What is the target? It is an Ig-like C2-type domain of human Myomesin-3, a protein of the muscle sarcomere. The chain shown may be one domain of a larger protein.

Target sequence: PYFERPLQWKVTEDCQVQLTCKVTNTKKETRFQWFFQRAEMPDGQYDPETGTGLLCIEELSKKDKGIYRAMVSDDRGEDDTILDLT

Where does the binder sit? It covers a patch made mostly of strands and loops. W9, L60 and L85 give the patch a greasy middle. Acidic residues lie around it: E13 and D14 on one side, D79 and D80 on another. The binder is a 91-residue helical minibinder that makes its contacts through helices 3 and 4. In the starting design, F43 and F44 on helix 3 cover the greasy middle, while K55, R80 and R83 on helix 4 form salt bridges with the acidic residues.

Starting binder: QYEIIKYYIFLIKKYKDNPRIQKRALKKLLKKLKNNKELQYLFFDLVIVLKFVSKIDRKELIKILEKYEEKNQEYYKEKRKERRIRRRKKA

Computed backbone of the complex, before any changes:
Amino acid sequence: PYFERPLQWKVTEDCQVQLTCKVTNTKKETRFQWFFQRAEMPDGQYDPETGTGLLCIEELSKKDKGIYRAMVSDDRGEDDTILDLT
Amino acid sequence: QYEIIKYYIFLIKKYKDNPRIQKRALKKLLKKLKNNKELQYLFFDLVIVLKFVSKIDRKELIKILEKYEEKNQEYYKEKRKERRIRRRKKA
């Protein structure tokens, strides 16, 4: 599997920062993980039907500064994408 | 010029209850941002200030942030290209 669209951010009119990405060449066993500053983030979303990853930050503050990483993997290989919010 | 941008951000927060003063500060901020290509040091300040601004007035600031995001994507696209080259050399 690999990222068709790497991590990018969007800012909404509701003051959310949304981190999005898109994965392709996936299968049923493909695993997707979100990380912030090397720690796994269980709150991040992934839709296996569309291959879309989404992480919403509701009220951005200085504590959210750092490196965000999405990782996709299965028995065929792995890929990741990072985004440094500083 | 960076300090002046921070000053207008401060005024927008300070005058959240005075739309006339706030809109004047926002107009000056937007003018300075259109002339400034180095938004990387302002991202958090600009996103945080959005909640102090009416929903209608947020649109112009969000458009500027979107242009910065486009440049940010070009940077990461080049980093991924470099990584692919390194991985092919090791394989």
């Amino acid at each position: 599997p690999y990222f068709e669209r790497p991590l990018q951010w969007k800012v909404t009119e509701d003051c959310q920062v949304q981190l999005t990405c898109k994965v392709t060449n996936t299968k049923k066993e493909t695993r997707f993980q979100w990380f912030f500053q090397r720690a796994e983030m269980p709150d991040g979303q992934y839709d296996p039907e569309t291959g879309t990853g989404l992480l919403c930050i509701e009220e951005l503050s200085k504590k959210d500064k750092g490196i965000y990483r999405a990782m996709v993997s299965d028995d065929r290989g792995e890929d990741d994408t990072i985004l440094d919010l500083t | 010029q960076y300090e002046i941008i921070k000053y207008y951000i401060f005024l927008i927060k300070k005058y959240k209850d005075n739309p006339r003063i706030q809109k004047r500060a926002l107009k000056k901020l937007l003018k300075k941002l259109k002339n400034n290509k180095e938004l990387q040091y302002l991202f958090f300040d600009l996103v945080i200030v959005l909640k102090f601004v009416s929903k209608i007035d947020r649109k112009e600031l969000i458009k500027i942030l979107e242009k910065y995001e486009e440049k940010n994507q070009e940077y990461y696209k080049e980093k991924r290209k470099e990584r692919r080259i390194r991985r092919r050399k090791k394989a």

How is each effect judged? Nothing here is measured in a lab: the structures are computed, and each outcome is called from a structure prediction model's own score for the interface. Each trial is compared with the reference, the best design so far, which at first is the starting binder.

Trial 1: K37P + K51R + E66N

Does the K37P + K51R + E66N variant show enhanced affinity over the reference?

Result: Yes, enhanced affinity is predicted, and all three swaps carry forward into the new reference. K37, on helix 3, has no steady target contact before or after. K51, also on helix 3, only grazes the target's C15 and E59; R51 packs against E59 and hydrogen-bonds to the backbone of L60. On helix 4, E66 touches nothing steadily, while N66 hydrogen-bonds to the backbone of V11. Y76 loses its contacts with I82, L83 and D84. Arginine's positive charge probably suits acidic E59, but the trial does not separate the swaps.

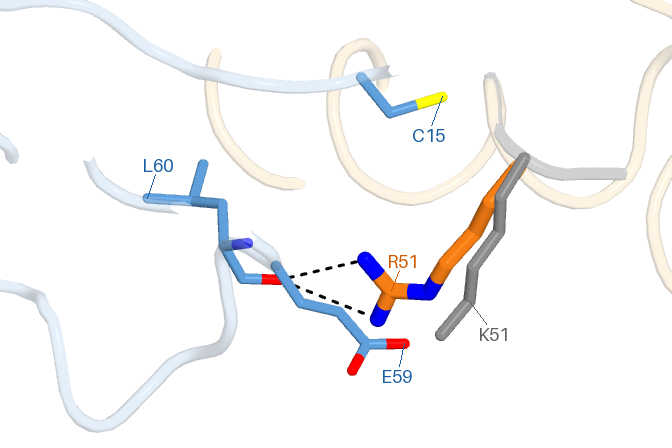
Close-up of K51R, with the old side chain in gray, the new one in orange and the target's C15, E59 and L60 in blue. Dashes in these pictures mark polar contacts in a single prediction; the text goes by what most predictions agree on, which may be fewer bonds.

Trial 2: Y7L + F43L

How does Y7L + F43L look for binding?

Result: Poor; binding is predicted to deteriorate sharply, and the reference stays. Residue 7, on helix 1, has no steady target contact in either version. F43 packs on the target's W9, V17, L60 and L85, whereas L43 keeps only W9 and L85. K55 also loses its packing on E13. Leucine is smaller and has no aromatic ring, which may leave the greasy patch less well covered.

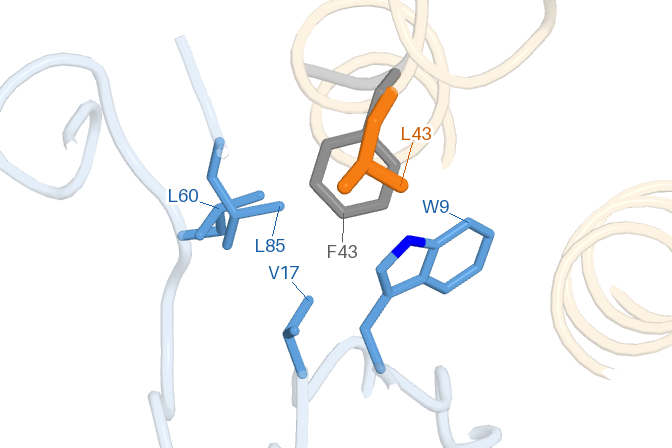
Close-up of F43L with the target's W9, V17, L60 and L85.

Trial 3: F43L + I85E

Give a verdict on F43L + I85E: tighter, looser, or same binding?

Result: Looser, by prediction, so the reference is unchanged. Here L43 holds on to W9 alone. Residue 85, on helix 4, touches nothing steadily as isoleucine or as glutamate. Elsewhere, R51 no longer packs on E59, and R83 and R87 lose salt bridges with the target's D80 and D79. The smaller side chain at 43 is a likely contributor, though I85E cannot be ruled out.

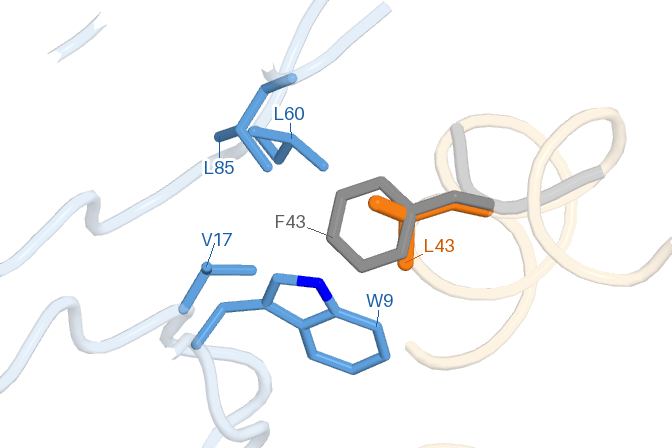
Close-up of F43L with the target's W9, V17, L60 and L85.

Trial 4: Q40V + Y68R + E69V

I'm tempted to drop Q40V + Y68R + E69V from the panel. Would that mean missing a better binder?

Result: No, drop it; binding is predicted to decline steeply, and the reference stands. On helix 3, Q40 just brushes T86, and V40 has no steady contact. On helix 4, Y68 brushes W9, and R68 loses even that. E69 packs on Q8 and W9 and hydrogen-bonds to both the backbone and side chain of W9; V69 keeps only packing on W9. F43 and L65 also lose contacts, despite a new salt bridge from D45 to K62. Valine's side chain cannot hydrogen-bond, which may be part of the cost.

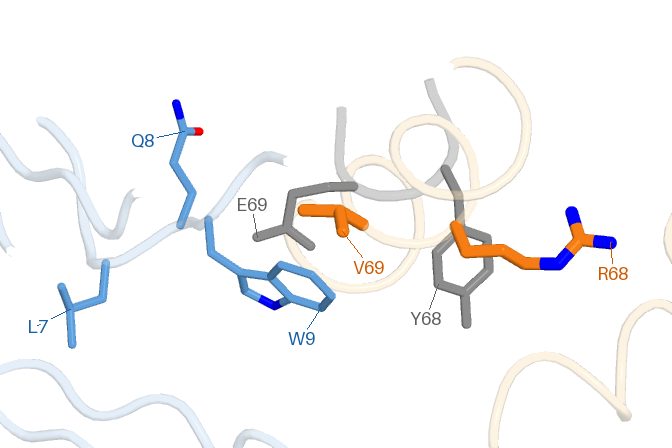
Close-up of E69V and Y68R with the target's L7, Q8 and W9.

Trial 5: F43L + F44V + K67E

Does the F43L + F44V + K67E variant show enhanced affinity over the reference?

Result: No, diminished affinity is predicted, and nothing carries forward. L43 packs only on W9, though its backbone gains a hydrogen bond with the backbone of T86. F44, its neighbor on helix 3, packs on L60, S61, K62, D64, K65, L85 and T86; V44 gives up S61, K62 and D64. Residue 67, on helix 4, makes no steady contact either way. Both replacements on helix 3 are smaller than phenylalanine, which probably thins the packing.

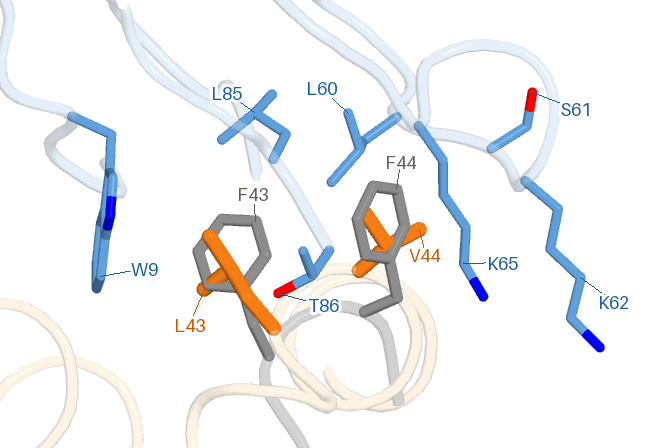
Close-up of F44V and F43L with the target's W9, L60, S61, K62, K65, L85 and T86.

Trial 6: F43M + I62L + Y76E

How does F43M + I62L + Y76E look for binding?

Result: Poor; binding is predicted to deteriorate, and the reference stays. M43 packs on W9 and L60 but misses V17 and L85. On helix 4, L62 keeps the V11 and E13 contacts of I62 and adds T12, while residue 76 only skims P6 in both versions. R51 leaves E59, and R83 loses its salt bridge with D80. Methionine is greasy but not aromatic, so it may be a poorer partner for this patch than phenylalanine.

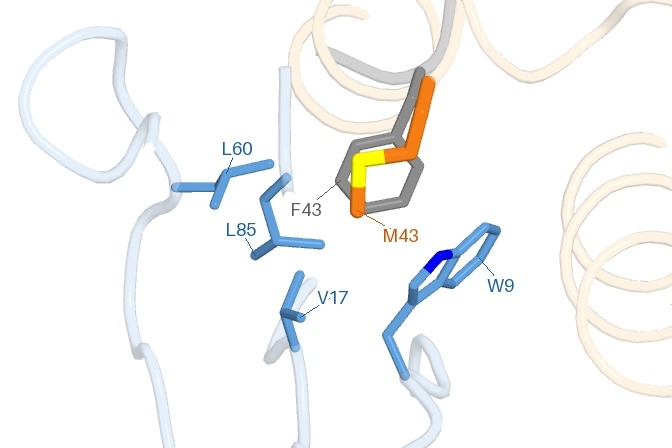
Close-up of F43M with the target's W9, V17, L60 and L85.

Trial 7: F44L + R84K + K90I

Give a verdict on F44L + R84K + K90I: tighter, looser, or same binding?

Result: Looser, and by a wide margin, in the prediction; the reference holds. L44 still packs on L60, S61 and K62 but loses D64, K65, L85 and T86. R84, on helix 4, packs on the target's Y2 and hydrogen-bonds to the backbone of F3, while K84 has no steady contact. Residue 90 makes none before or after. Leucine's smaller size may explain the reduced coverage at 44, but the loss at 84 could matter as much.

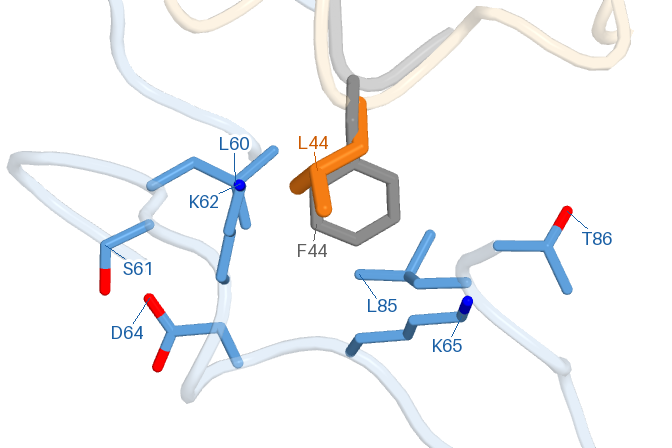
Close-up of F44L with the target's L60, S61, K62, D64, K65, L85 and T86.

Trial 8: I62L + E69A + R80H

I'm tempted to drop I62L + E69A + R80H from the panel. Would that mean missing a better binder?

Result: No, drop it; a large decline in binding is predicted, and the reference remains. L62 again adds T12 to its contacts. A69 keeps packing on W9 but loses Q8 and both hydrogen bonds to W9. R80, on helix 4, packs on P6, forms a salt bridge with D79 and hydrogen-bonds to the backbone of D80. H80 keeps P6 and the D80 bond, adds T81, and has a hydrogen bond to D79 in place of the salt bridge. F43 also loses V17, L60 and L85. Alanine cannot replace glutamate's hydrogen bonds, a plausible part of the loss.

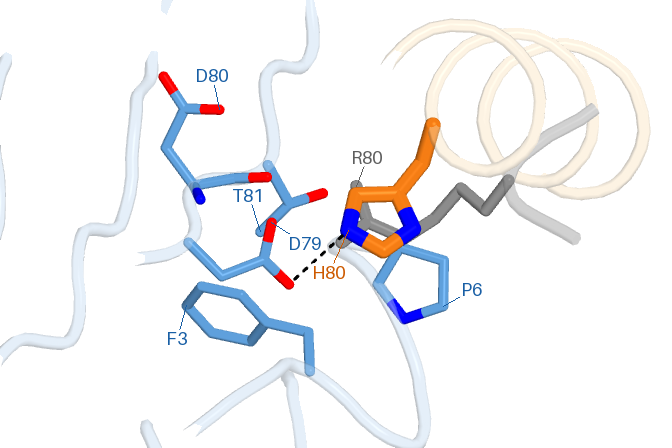
Close-up of R80H with the target's F3, P6, D79, D80 and T81.

Trial 9: F44I + R58E + R80I

Does the F44I + R58E + R80I variant show enhanced affinity over the reference?

Result: No, strongly diminished affinity is predicted, and the reference is kept. The model does not settle on a placement for this variant, so its new contacts cannot be read. In the reference, F44 spans the patch from L60 to T86, R58 on helix 4 packs on C15 and hydrogen-bonds to the backbone of E13, and R80 engages P6, D79 and D80. R58E puts a negative charge near acidic E13, which is probably unfavorable.

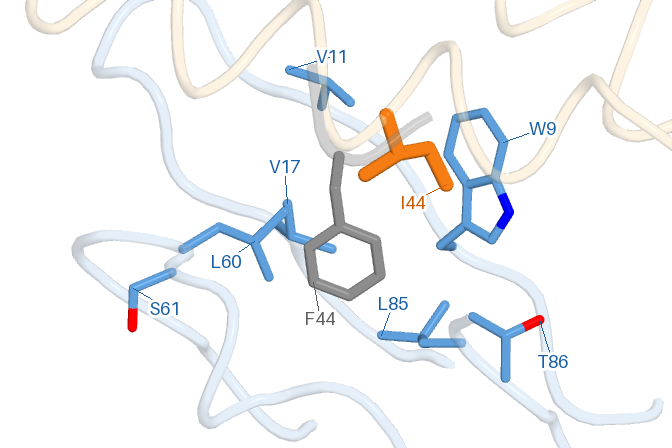
Close-up of F44I, with the variant laid onto the earlier design's pose, and the target's W9, V11, V17, L60, S61, L85 and T86.

Trial 10: V47E + I62T + R84L

How does V47E + I62T + R84L look for binding?

Result: Poor; binding is predicted to deteriorate sharply, so the reference stays. Again the model offers no reliable placement. In the reference, V47 on helix 3 packs on L60, I62 packs on V11 and E13, and R84 engages Y2 and the backbone of F3. V47E sets a charged side chain where a greasy one met leucine, a likely mismatch, though the other two swaps may contribute.

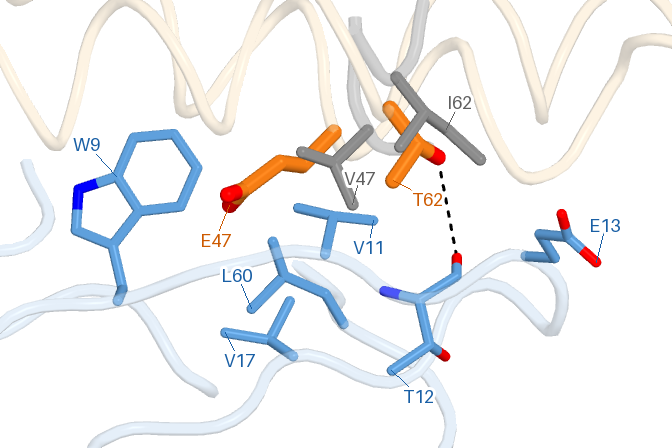
Close-up of I62T and V47E with the target's W9, V11, T12, E13, V17 and L60.

Trial 11: F43W + L50Q

Give a verdict on F43W + L50Q: tighter, looser, or same binding?

Result: Looser, with a large predicted loss, and the reference is unchanged. W43 packs on the same four target residues as F43: W9, V17, L60 and L85. L50, on helix 3, lightly touches V11 and C15, and Q50 does the same while also reaching T12. The contacts do not explain this result.

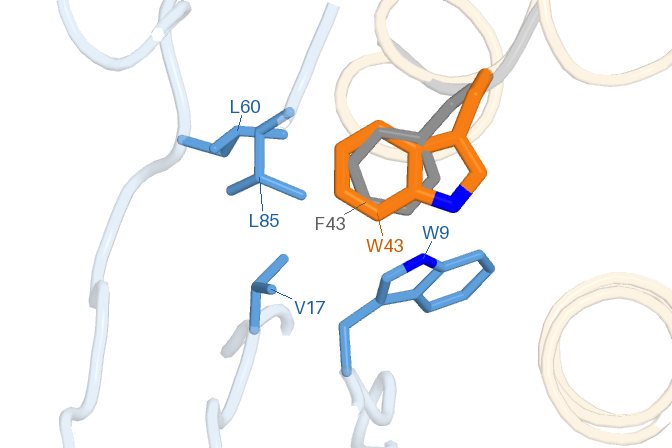
Close-up of F43W with the target's W9, V17, L60 and L85.

Trial 12: F44V + F52I

I'm tempted to drop F44V + F52I from the panel. Would that mean missing a better binder?

Result: No, drop it; binding is predicted to fall far below the reference, which stays. V44 keeps L60, S61, K65 and T86 but loses K62, D64 and L85. Residue 52, on helix 3, has no steady target contact either way. K55 loses its packing on E13 and its salt bridge with D14, and R58 loses its bond to the backbone of E13. New backbone hydrogen bonds from Q40 to T86 and from L65 to W9 do not offset this in the prediction. Valine's small size is a likely factor at 44.

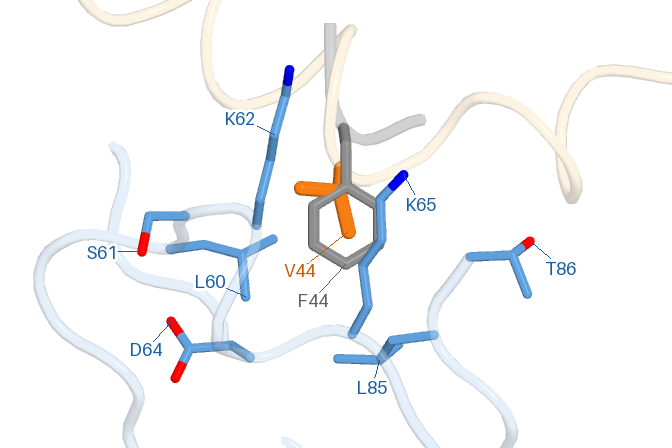
Close-up of F44V with the target's L60, S61, K62, D64, K65, L85 and T86.

Trial 13: L65F + R80I + R84K

Does the L65F + R80I + R84K variant show enhanced affinity over the reference?

Result: No, greatly diminished affinity is predicted, and no swap is kept. In the reference, all three positions lie on helix 4: L65 packs on W9, R80 engages P6, D79 and D80, and R84 engages Y2 and F3. The variant has no dependable modelled placement, so nothing shows which contacts survive or which swap is to blame.

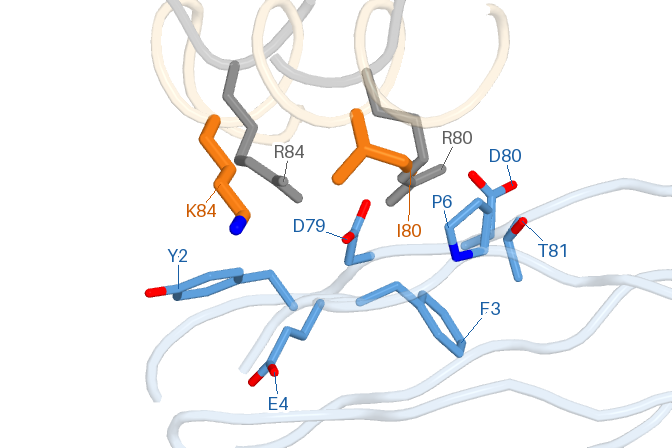
Close-up of R80I and R84K with the target's Y2, F3, E4, P6, D79, D80 and T81.

Trial 14: F44L + V47I + N66K

How does F44L + V47I + N66K look for binding?

Result: Poor; a steep deterioration is predicted, and the reference stands. F44 and V47 both pack on L60 in the reference, and N66 hydrogen-bonds to the backbone of V11. With no trustworthy placement for the variant, the fate of these contacts is unknown. The smaller leucine at 44 may again cover less, but the trial cannot isolate it.

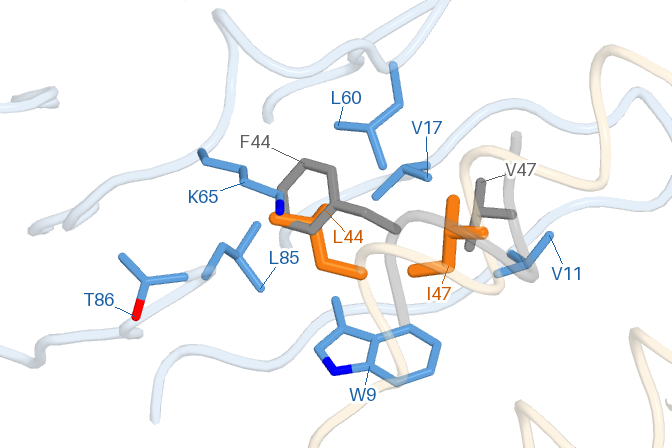
Close-up of F44L and V47I with the target's W9, V11, V17, L60, K65, L85 and T86.

Trial 15: V47M + E69D

Give a verdict on V47M + E69D: tighter, looser, or same binding?

Result: Looser, and markedly so, by prediction; the reference holds. M47 keeps L60 and adds V11 and V17. D69 still packs on Q8 and W9 and bonds to the backbone of W9, but loses the bond to its side chain. R51 loses its bond to the backbone of L60, K55 leaves E13, and L65 leaves W9. Aspartate is shorter than glutamate, which may explain the lost bond, though not necessarily the whole decline.

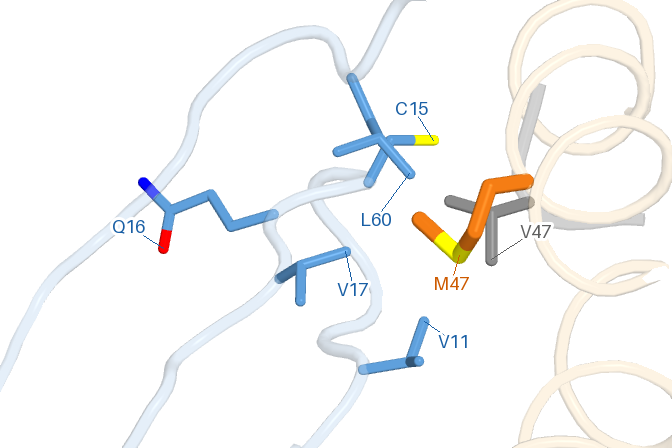
Close-up of V47M with the target's V11, C15, Q16, V17 and L60.

Trial 16: Q40V + R80D

I'm tempted to drop Q40V + R80D from the panel. Would that mean missing a better binder?

Result: Yes, keep it; it is predicted to bind better, and both swaps join the new reference. V40 packs on W9, where Q40 only brushed T86. D80 packs on and hydrogen-bonds to T81, giving up R80's contacts with P6, D79 and D80. Q73 and Y76 now pack on P6, and the backbone of E69 hydrogen-bonds to Q8, while R84 leaves Y2. Greasy valine probably suits W9. The contacts do not clearly explain why losing a salt bridge at 80 is tolerated.

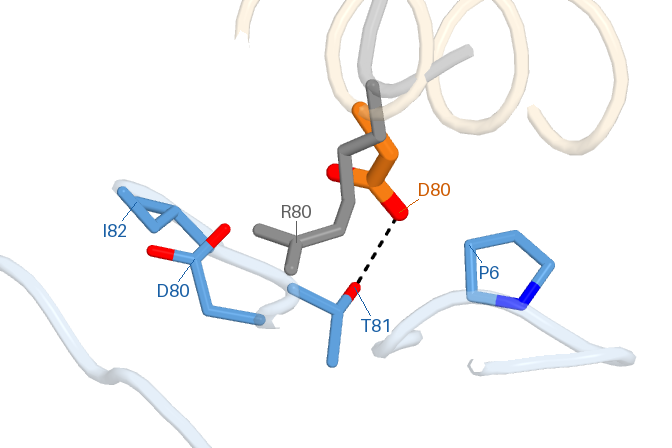
Close-up of R80D, with the old binder laid onto the new pose, and the target's P6, D80, T81 and I82.

Trial 17: I62V + L65I + R84H

Does the I62V + L65I + R84H variant show enhanced affinity over the reference?

Result: No, much diminished affinity is predicted, and the reference from trial 16 stays. V62 keeps E13 and gains T12 but loses V11. I65 packs on W9 just as L65 does. R84 forms a salt bridge with D79 in this reference, and H84 has no steady contact. K59 also loses its salt bridge with E13, and the backbone of E69 loses its bond to Q8. Histidine is less reliably charged than arginine, which may weaken its pull on D79.

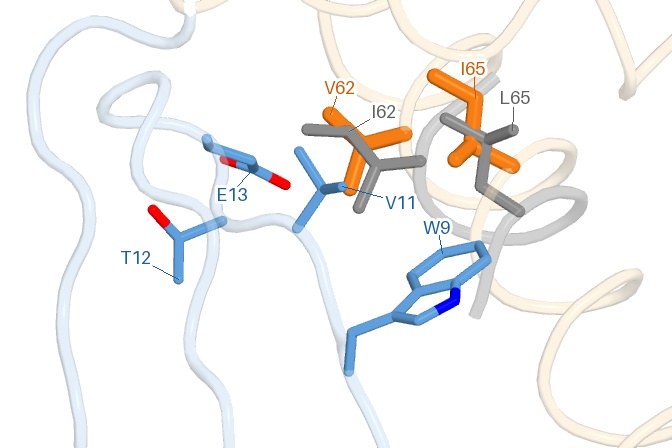
Close-up of I62V and L65I with the target's W9, V11, T12 and E13.

Trial 18: V40I + F43L + Y68M

How does V40I + F43L + Y68M look for binding?

Result: Poor; binding is predicted to deteriorate sharply, leaving the reference in place. I40 packs on W9, as V40 does. L43 keeps W9 but loses V17, L60 and L85. Y68's light touch on W9 disappears with M68. F44 loses K62 and T86, and K55 leaves E13. The smaller leucine at 43 is again a plausible contributor, not a proven one.

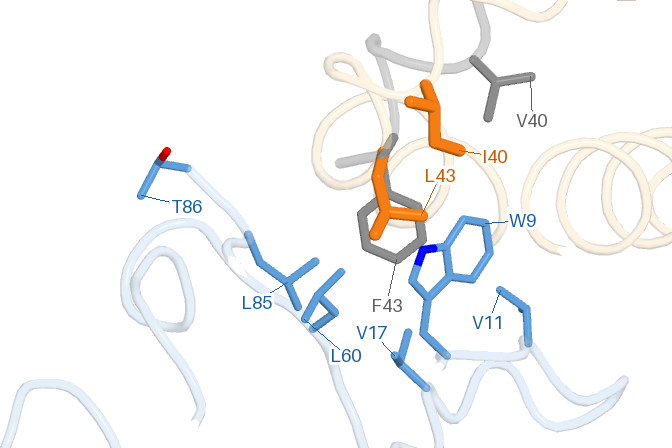
Close-up of F43L and V40I with the target's W9, V11, V17, L60, L85 and T86.

Trial 19: F43L + D80R

Give a verdict on F43L + D80R: tighter, looser, or same binding?

Result: Looser, with a large predicted drop, so the reference is unchanged. R80 gives up T81 and recovers P6, the salt bridge with D79 and the bond to the backbone of D80. R83 gains a salt bridge with D79 as well. L43, however, packs only on W9, F44 loses K62, R51 loses the backbone of L60, and K59 loses its salt bridge with E13. The added charge pairing apparently does not make up for the losses elsewhere.

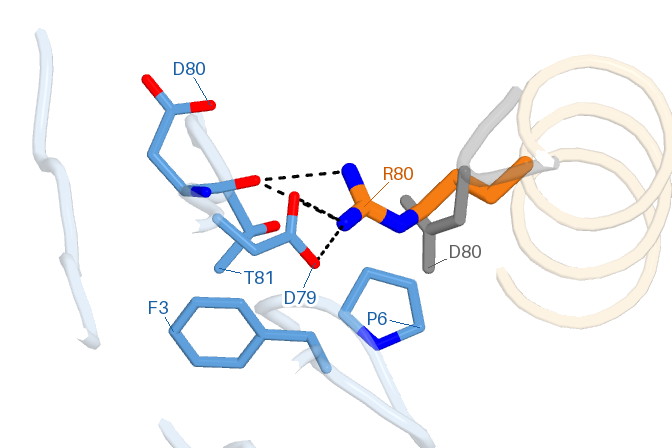
Close-up of D80R, with the old binder laid onto the new pose, and the target's F3, P6, D79, D80 and T81.

The final design

Which design ends up best? It is the trial 16 variant, which carries K37P, K51R, E66N, Q40V and R80D. Its binding is predicted to be far better than that of the starting binder.

Final binder: QYEIIKYYIFLIKKYKDNPRIQKRALKKLLKKLKNNPELVYLFFDLVIVLRFVSKIDRKELIKILNKYEEKNQEYYKEKDKERRIRRRKKA

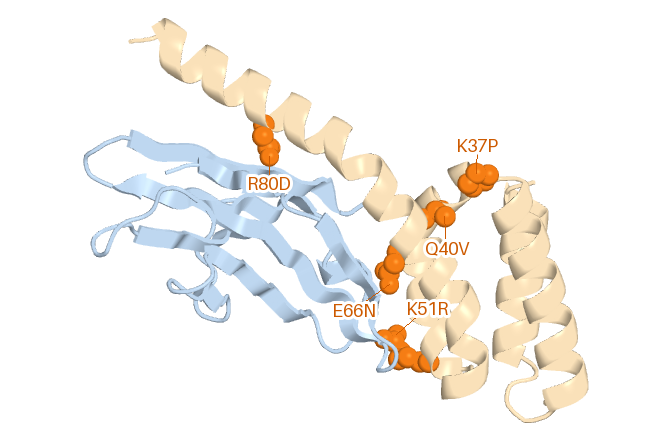
The whole final complex, with the target in pale blue, the binder in pale orange and the side chains that differ from the start as orange spheres.

What does this target want from a binder?

The predictions favor phenylalanine at 43 and 44, against the greasy patch around W9, L60 and L85. Leucine, methionine and tryptophan at 43 all come out worse, as do valine, leucine and isoleucine at 44, though always alongside other swaps. Valine at 40 and 47 and leucine at 65 add greasy contacts; a charge at 47 looks risky.

On helix 4, glutamate at 69 is worth keeping for its hydrogen bonds to W9: valine, alanine and aspartate all appear in poorer variants. I62 is also best left alone, since leucine, threonine and valine bring no predicted gain in the combinations tried.

Around the edges, positive side chains suit the acidic residues: R51 by E59, K55 and K59 by E13 and D14, and R83, R84 and R87 by D79 and D80. N66 adds a bond to the backbone of V11. Position 80 is the exception, because aspartate, paired with Q40V, belongs to the better design. The predictions therefore advise against shrinking the two phenylalanines, stripping E69 of its hydrogen bonds, or assuming that one more salt bridge always helps.